A minibinder on the helical face of a bacterial PPM-type phosphatase domain protein

The surface covered here is a patch of two helical stretches and the loops beside them. K177, L178, F181, Y182 and N185 lie on one helix, which runs out into a loop carrying S186, A187 and E188. Across from them sit D197, G200, L201 and R203, also helical, followed by D204 and T205 in a loop. The patch has a greasy middle, made by L178, F181, Y182 and L201, and a rim of charged and polar groups. The target is a PPM-type phosphatase domain-containing protein from bacteria, and its sequence is: MTERLKVDIAVEADLFILEYRLKKFLKKINLDIPSTLLVAKELATNILKYGKKGFIEVELTEDGLRIVAEDIGKIVGDSSEDKLSGGLGIGLEVVKKSSNELEIERKPGGGTRVKATFKPSKQKGKNFILQVGTASKPHYLEEESGDVCLWKKMGEKYMLFVADVLGHGRRAHEVAKLIEFYVKNSAEEKIEKIYADLQGLLRDTRGCAAFVALVSESMIEYINVGNIKAWLVDAWSARRIMGVGGVVGRMQASPKIFREPVSLIYSTLVVCTDGIKNQFIPTPDIVWIRTLSARDAALKIVTEFSIKEDDATALVAKGE

The binder is a 63-residue minibinder. Its first helix and the start of its second face the target, and its third helix lies away from the contact. The starting sequence is: DEMEIALEAVRRFERNGASRSFLENMLRRGREAIARSDDSPRGRRNRRIAVQIIRLVLRMLRR

This is the structural model for those sequences.
């Protein structure tokens, strides 16, 4: 079966059309190649910036996917000598890192053709390593925090866990310790069973708000209950990871489990408890979110944006 | 205190249920804690708590 998608790119609105149609196309062919969306958007942006207009074509091949981006060309006299020696800038470096093969051709009549090839995730490639940074600061009148923030590797996945225990003082800290103990000592790999265990552990407590995620190279599976704030941030946008209302330990029904394709090599996950100021929104304009290590980014968030009158916690995750 | 936290967690799980995978891991960890314990007052205390945890876990696994 040969499947193909073509989207003309002439105006910025076409980026939304591309995203919508590519998401549907990838679901239809059921291939686990999450970097394809990022690469397609990067190439389409380059068409708008440097090529005036063109198209993006995505084709299912015998052993994966191929993206072709082609434009009609730009005005002669590109003044960026350094960019010419290094290619089309940071955007093509992202494409090169995200694809298995990349070909770039200047067309004889003007314009550029870029061809990126992708193989399914089941093909052996580089090892997935998730860089996770965490930082915490207790309420200024307390010695101990009621927040929980930790992570661990579980086979080919990473578990990320952030919680805010309801209540205050010593009782909240004692409940946080119980949660921390469970998370560190659980061998459970299914998120619904992790949640069920937490419900049982916390039934006779005030409970907690919690973000629980299982992250692989190509997917994030998560539960987000209460007011834990989370975003996926890339070079173009920050997307809020939504959750459901409620309190872990006091809910009658299991919360919705969300499952999304993601590539944390090019997106950064940011998770904050409500002790981080509401004014902190990790937009692409906040460049250090992408450029700092996960550890340094988490520390900077807590150092610069914590609310003194609450426990404050941040987790940052980046693929390598 | 780490051992006391573990015992409290297991007591809550006895009342409210836990996944079998967690219970099986707690059994393994409890046996390791006994093997690692020394004869200091703290080591003996930790051993007693570990035995108590194992007994609770075995009871839950028999359900």

Every structure and every verdict below was computed from a modelled interface, and none was measured at the bench.

In the starting design, I5 sat against the target's K177, L178 and F181, while A6 and A9 touched F181 and E8 touched L178. R12 lay on L178 and L201, and F13 reached Y182, D197 and L201. R15 formed a salt bridge with D204, and the side chain of N16 hydrogen-bonded to the backbone of G200. In the loop after the first helix, S19 bonded to D197 through both its backbone and its side chain. On the second helix, S21 bonded to E188, F22 packed against Y182, N185 and S186, N25 bonded to the backbone of N185, M26 touched F181, and R29 bonded to N185. Each design below was built on the running best and compared with it.

The first design carried two changes on helix 1, R to M at position 12 and F to V at position 13. Its predicted affinity for the target, set against the starting design, was much lower. R12 had covered L178 and L201, and F13 had filled the space between Y182, D197 and L201. The model could not place the variant dependably, so its new contacts can't be read. A likely reason is the loss of an aromatic ring from a greasy site, though the change at 12 came with it. The starting design stayed the running best.

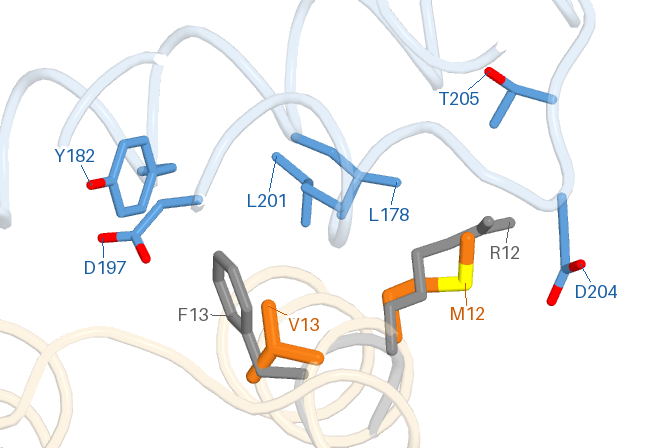
Close-up of R to M at position 12 and F to V at position 13, with the old side chains in gray, the new ones in orange and the target's residues, including L178, Y182, D197 and L201, in blue. Only one of the repeated predictions is pictured each time, with dashes for its possible hydrogen bonds; the text follows the consensus of the predictions, so the two can differ.

The second design paired F to W at position 13 with R to Q at position 29 on helix 2. Its affinity for the target was estimated to be far below that of the running best. F13 kept its old role against Y182, D197 and L201, and R29 had both bonded to N185 and packed on it. Again no trustworthy placement came out. Tryptophan is aromatic too, but larger, and it may not have fitted where phenylalanine did. The two changes can't be separated, and the starting design was kept.

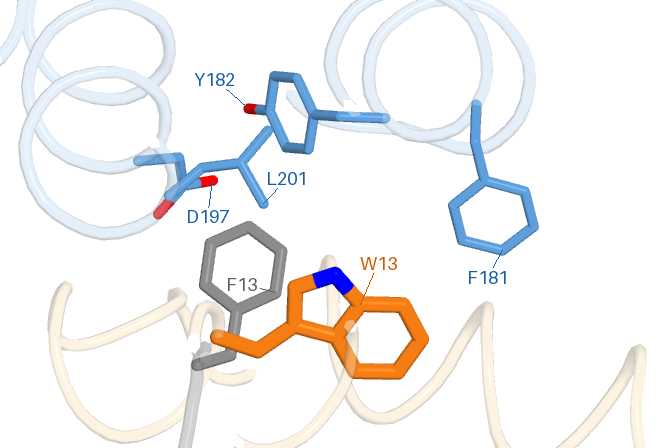
Close-up of F to W at position 13, laid onto the earlier design's pose, with the target's F181, Y182, D197 and L201.

Next came A to I at position 6 and N to Q at position 25. I'd call this pair a clear loser for binding the target, as far as the prediction goes. A6 is a small residue resting on F181, and the side chain of N25 bonded to the backbone of N185. The variant had no reliable pose. Both new side chains are longer, so crowding is a reasonable guess, but nothing shows which change mattered more. The running best was unchanged.

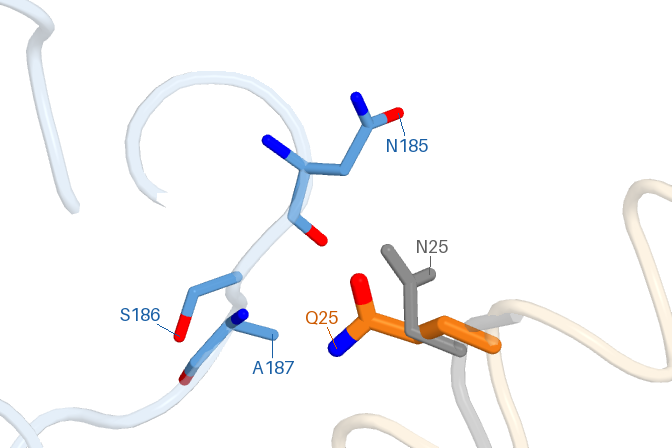
Close-up of N to Q at position 25, with the target's N185, S186 and A187.

The fourth design changed R to K at position 12 and R to Q at position 29. Following these changes, the binder was predicted to hold the target less tightly, a plain loss rather than a collapse. This time the contacts could be read. K12 still lay on L178 and L201, as R12 had, and Q29 kept the hydrogen bond to N185 but lost the packing against it. The shorter, uncharged glutamine covering less of N185 may explain part of the drop. The starting design remained the one to beat.

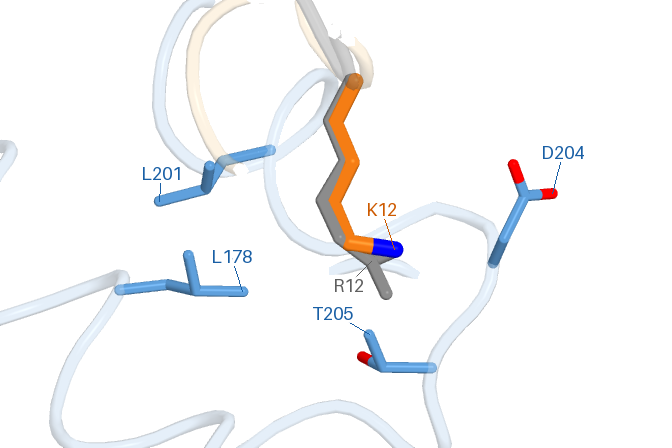
Close-up of R to K at position 12, with the target's L178, L201, D204 and T205.

The fifth design combined A to M at position 6 with F to A at position 13. Under this pair, the modelled interface with the target became much weaker. One change put a long side chain where a small one had touched F181, and the other cut the ring at 13 back to a methyl group. No dependable pose was found. Alanine is too small to cover Y182, D197 and L201 as phenylalanine did, which probably hurt, though M6 may have contributed. The design was dropped.

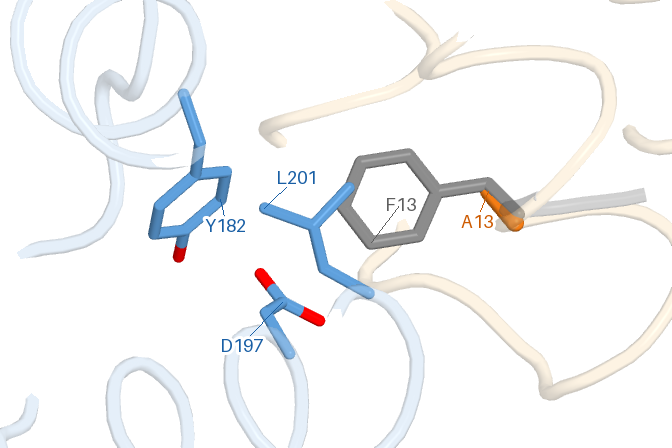
Close-up of F to A at position 13, laid onto the earlier design's pose, with the target's Y182, D197 and L201.

Then F to Q at position 13 was tried with S to Q at position 21, the first residue of helix 2 to touch the target. Predicted affinity against the running best was far lower. F13 had its usual three partners, and S21 had bonded to E188. The model again gave no firm placement. A polar glutamine is a poor match for the greasy L201, which is one plausible cause, but the change at 21 can't be cleared. The starting design stood.

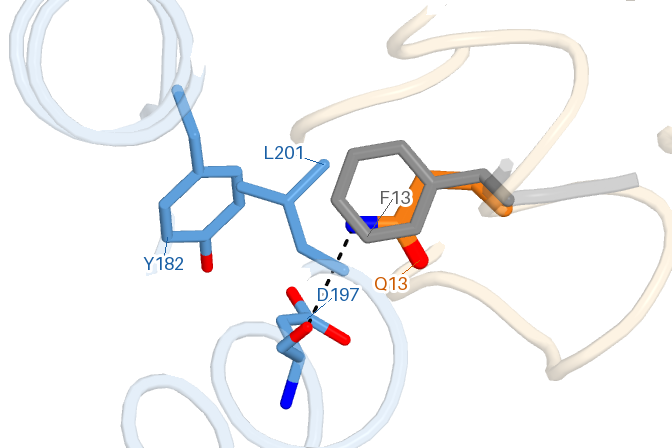
Close-up of F to Q at position 13, with the target's Y182, D197 and L201.

The seventh design changed F to R at position 22 and R to E at position 29. Its affinity was estimated to be far lower than that of the running best. F22 had packed on Y182, N185 and S186, next to the bond from R29 to N185. With no reliable pose, the new contacts are unknown. Swapping an aromatic ring for a charged chain likely cost the packing on Y182, while the reversed charge at 29 remains a second suspect. Nothing was carried forward.

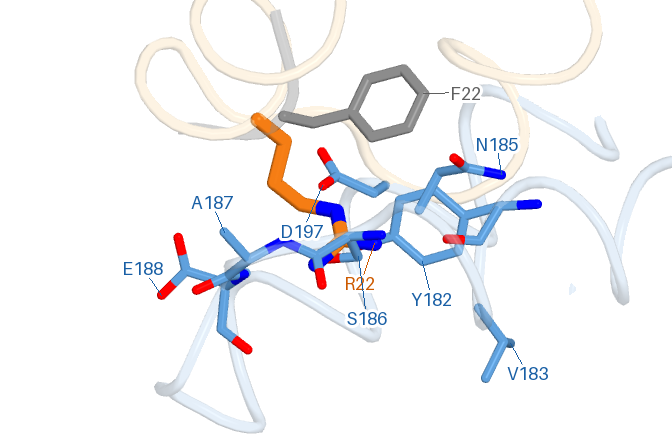
Close-up of F to R at position 22, laid onto the earlier design's pose, with the target's Y182, N185, S186 and E188 among the residues drawn.

The eighth design brought F to W at position 13 back, now with A to V at position 6. I'd call it a heavy loser for binding, by prediction. A6 had touched F181, and F13 had its contacts with Y182, D197 and L201. The variant's pose was not dependable. Both side chains grew, so a lack of room is the simplest guess, shared between them. The starting design held its place.

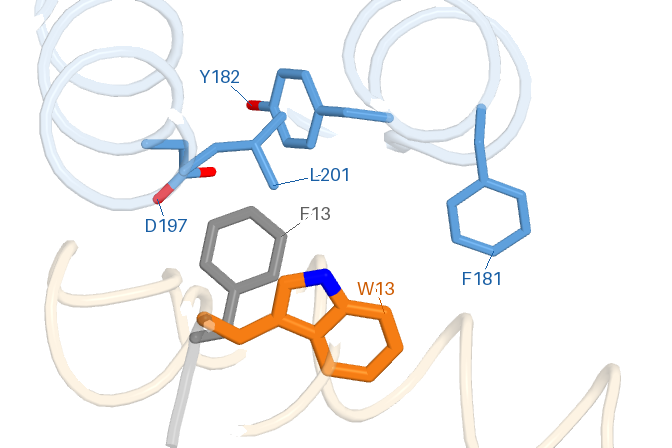
Close-up of F to W at position 13, laid onto the earlier design's pose, with the target's F181, Y182, D197 and L201.

The ninth design changed A to V at position 9 on helix 1 and I to V at position 54 on helix 3. Following these changes, the binder was expected to hold the target more tightly, and it became the running best. A9 had touched only F181, whereas V9 reached L178, F181 and L201. Position 54 had no steady contact with the target before or after. The larger greasy side chain at 9 probably helped, although the change at 54 was never tested alone. Elsewhere, E2 came to rest on F181 and S21 added a bond to the backbone of E188, while N16 lost most of its touch on R203.

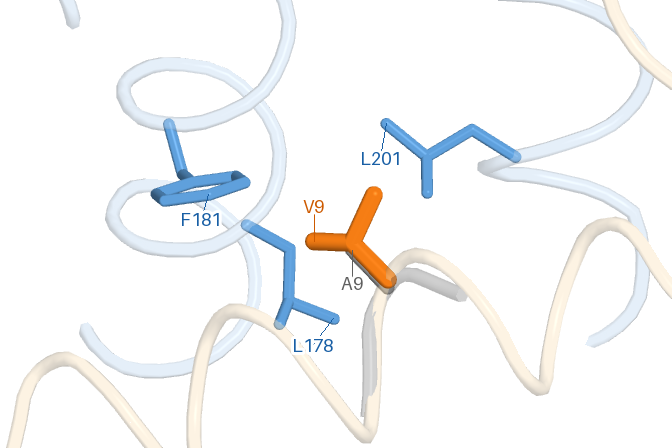
Close-up of A to V at position 9, with the target's L178, F181 and L201.

On that new background, the tenth design changed N to W at position 16 and S to N at position 19. Under this pair, the interface was predicted to become weaker, by a plain margin. W16 packed on G200 and R203, but the bond from N16 to the backbone of G200 was absent. N19 kept both bonds to D197 and also packed on it, and S21 lost its bond to the backbone of E188. Tryptophan's bulk did not make up for the lost polar contacts, it seems. The ninth design stayed the running best.

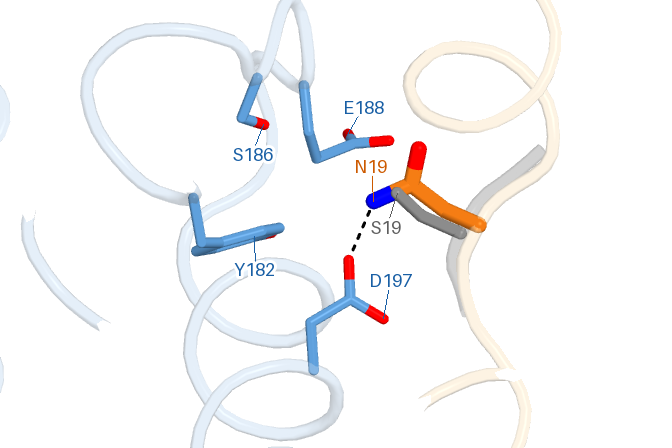
Close-up of S to N at position 19, with the target's Y182, S186, E188 and D197.

The eleventh design changed I to S at position 5 and F to G at position 13. Its predicted affinity, compared with the running best, was far lower. I5 had packed on K177, L178 and F181, and S5 only grazed the last two. G13 had no steady contact left where F13 had three. Both changes strip greasy surface from the middle of the patch, which fits the size of the loss. N16 did regain its packing on R203, evidently too little to compensate. The design was set aside.

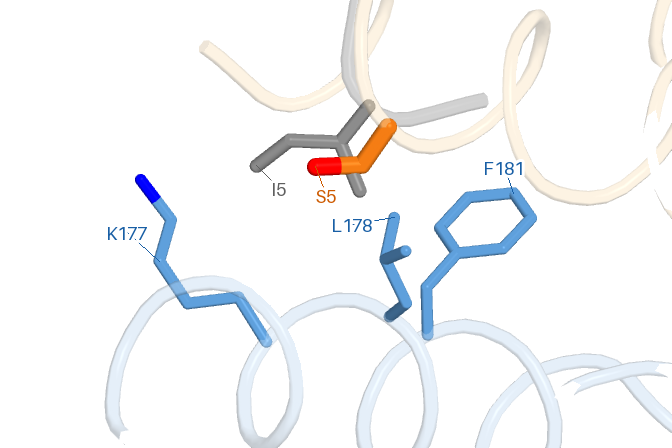
Close-up of I to S at position 5, with the target's K177, L178 and F181.

The twelfth design made two small changes on helix 2, S to T at position 21 and F to Y at position 22. Its affinity was estimated to be far below that of the running best. S21 had bonded to E188 and its backbone and packed on A187, and F22 had packed on Y182, N185 and S186. No firm pose was found. Each change adds only a little, a methyl group or a hydroxyl, and the contacts don't explain so large a drop. The running best was unchanged.

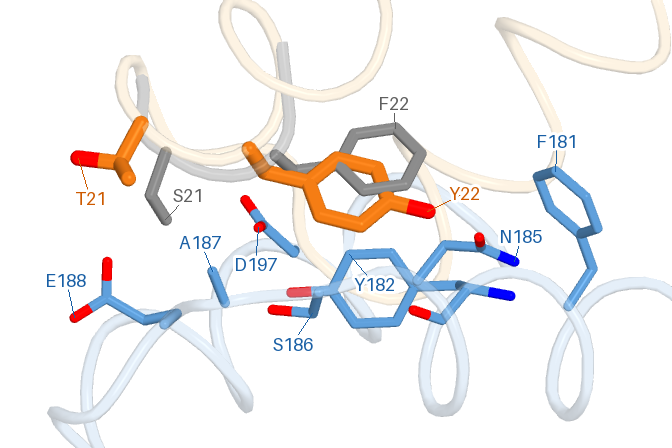
Close-up of S to T at position 21 and F to Y at position 22, laid onto the earlier design's pose, with the target's Y182, N185, S186 and E188 among the residues drawn.

The thirteenth design changed A to V at position 18, in the loop after helix 1, and L to E at position 58 on helix 3. I'd call it a winner for binding the target, again by prediction, and it became the running best. A18 had only brushed D197, while V18 packed on it. Position 58 touched nothing on the target before or after. N16 packed on R203 again, and S21 gave up its bond to the backbone of E188. The fuller side chain at 18 may account for the gain, but the change at 58 came with it.

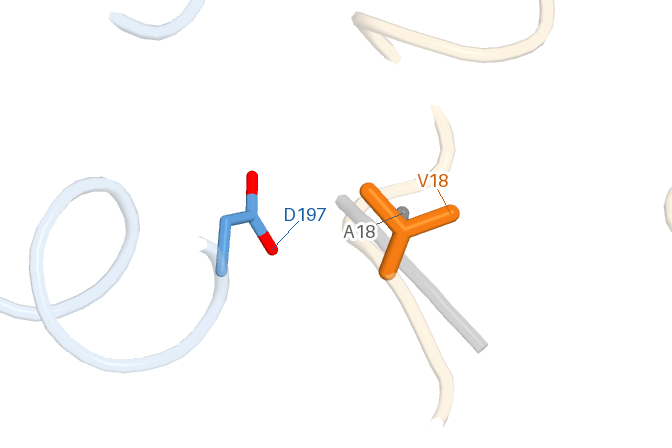
Close-up of A to V at position 18, with the target's D197.

The fourteenth design changed S to L at position 19 and R to Q at position 29. Following these changes, the binder was predicted to hold the target much less tightly. S19 had bonded to D197 through backbone and side chain, and L19 lost both bonds, packing instead on E188, K193 and D197. Q29 kept its bond to N185. R12 gained a bond to the backbone of L201, but S21 lost its bond to E188. A greasy side chain can't replace a hydrogen bond to a charged aspartate, which is the likeliest reason. The thirteenth design remained the running best.

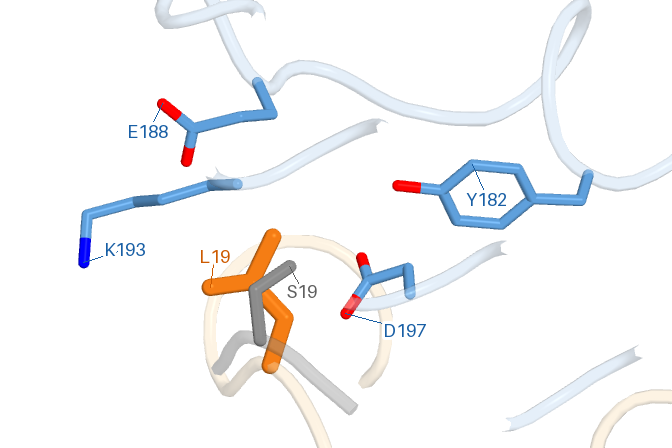
Close-up of S to L at position 19, with the target's Y182, E188, K193 and D197.

The run ended there, so the overall best was the thirteenth design, which carries V9, V18, V54 and E58 and is predicted to bind far better than the start. Its sequence is: DEMEIALEVVRRFERNGVSRSFLENMLRRGREAIARSDDSPRGRRNRRIAVQIVRLVERMLRR

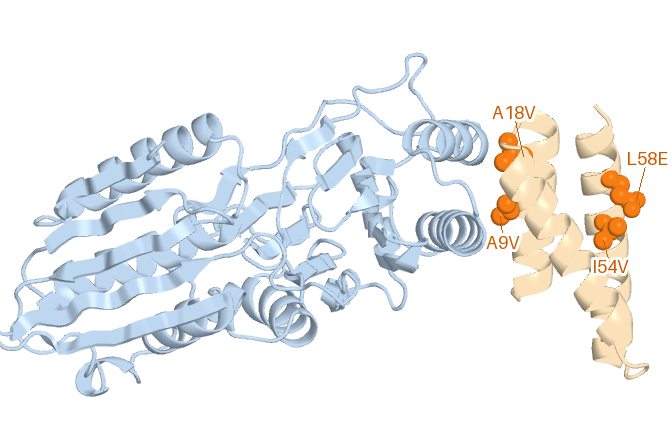
The whole final complex, with the target in pale blue, the binder in pale orange and the side chains that differ from the start as orange spheres.

Taken together, the predictions favor a binder that fills the greasy middle of this patch and keeps its polar bonds at the rim. Position 13 favors phenylalanine: V, W, A, Q and G were all predicted far worse there, though always beside a second change. Position 5 favors a greasy side chain against L178 and F181, and position 22 looks best left as phenylalanine against Y182, though both were tested only in pairs. Position 9 had room for valine, which reached L178, F181 and L201, and valine at 18 covered D197 better than alanine. Extra size was not welcome everywhere, since every design with I, M or V at position 6 fared badly, with a partner change each time. At the rim, S19 suits D197 as a small polar residue that bonds to it, and leucine there is best avoided. N16, bonded to the backbone of G200, and N25, bonded to that of N185, are safer kept. S21 pairs with E188, and both replacements tried there came in failing designs. Arginine is the safer choice at 12 and 29, with the same doubt about partners, and R15 is worth keeping for its salt bridge with D204, though it was never varied.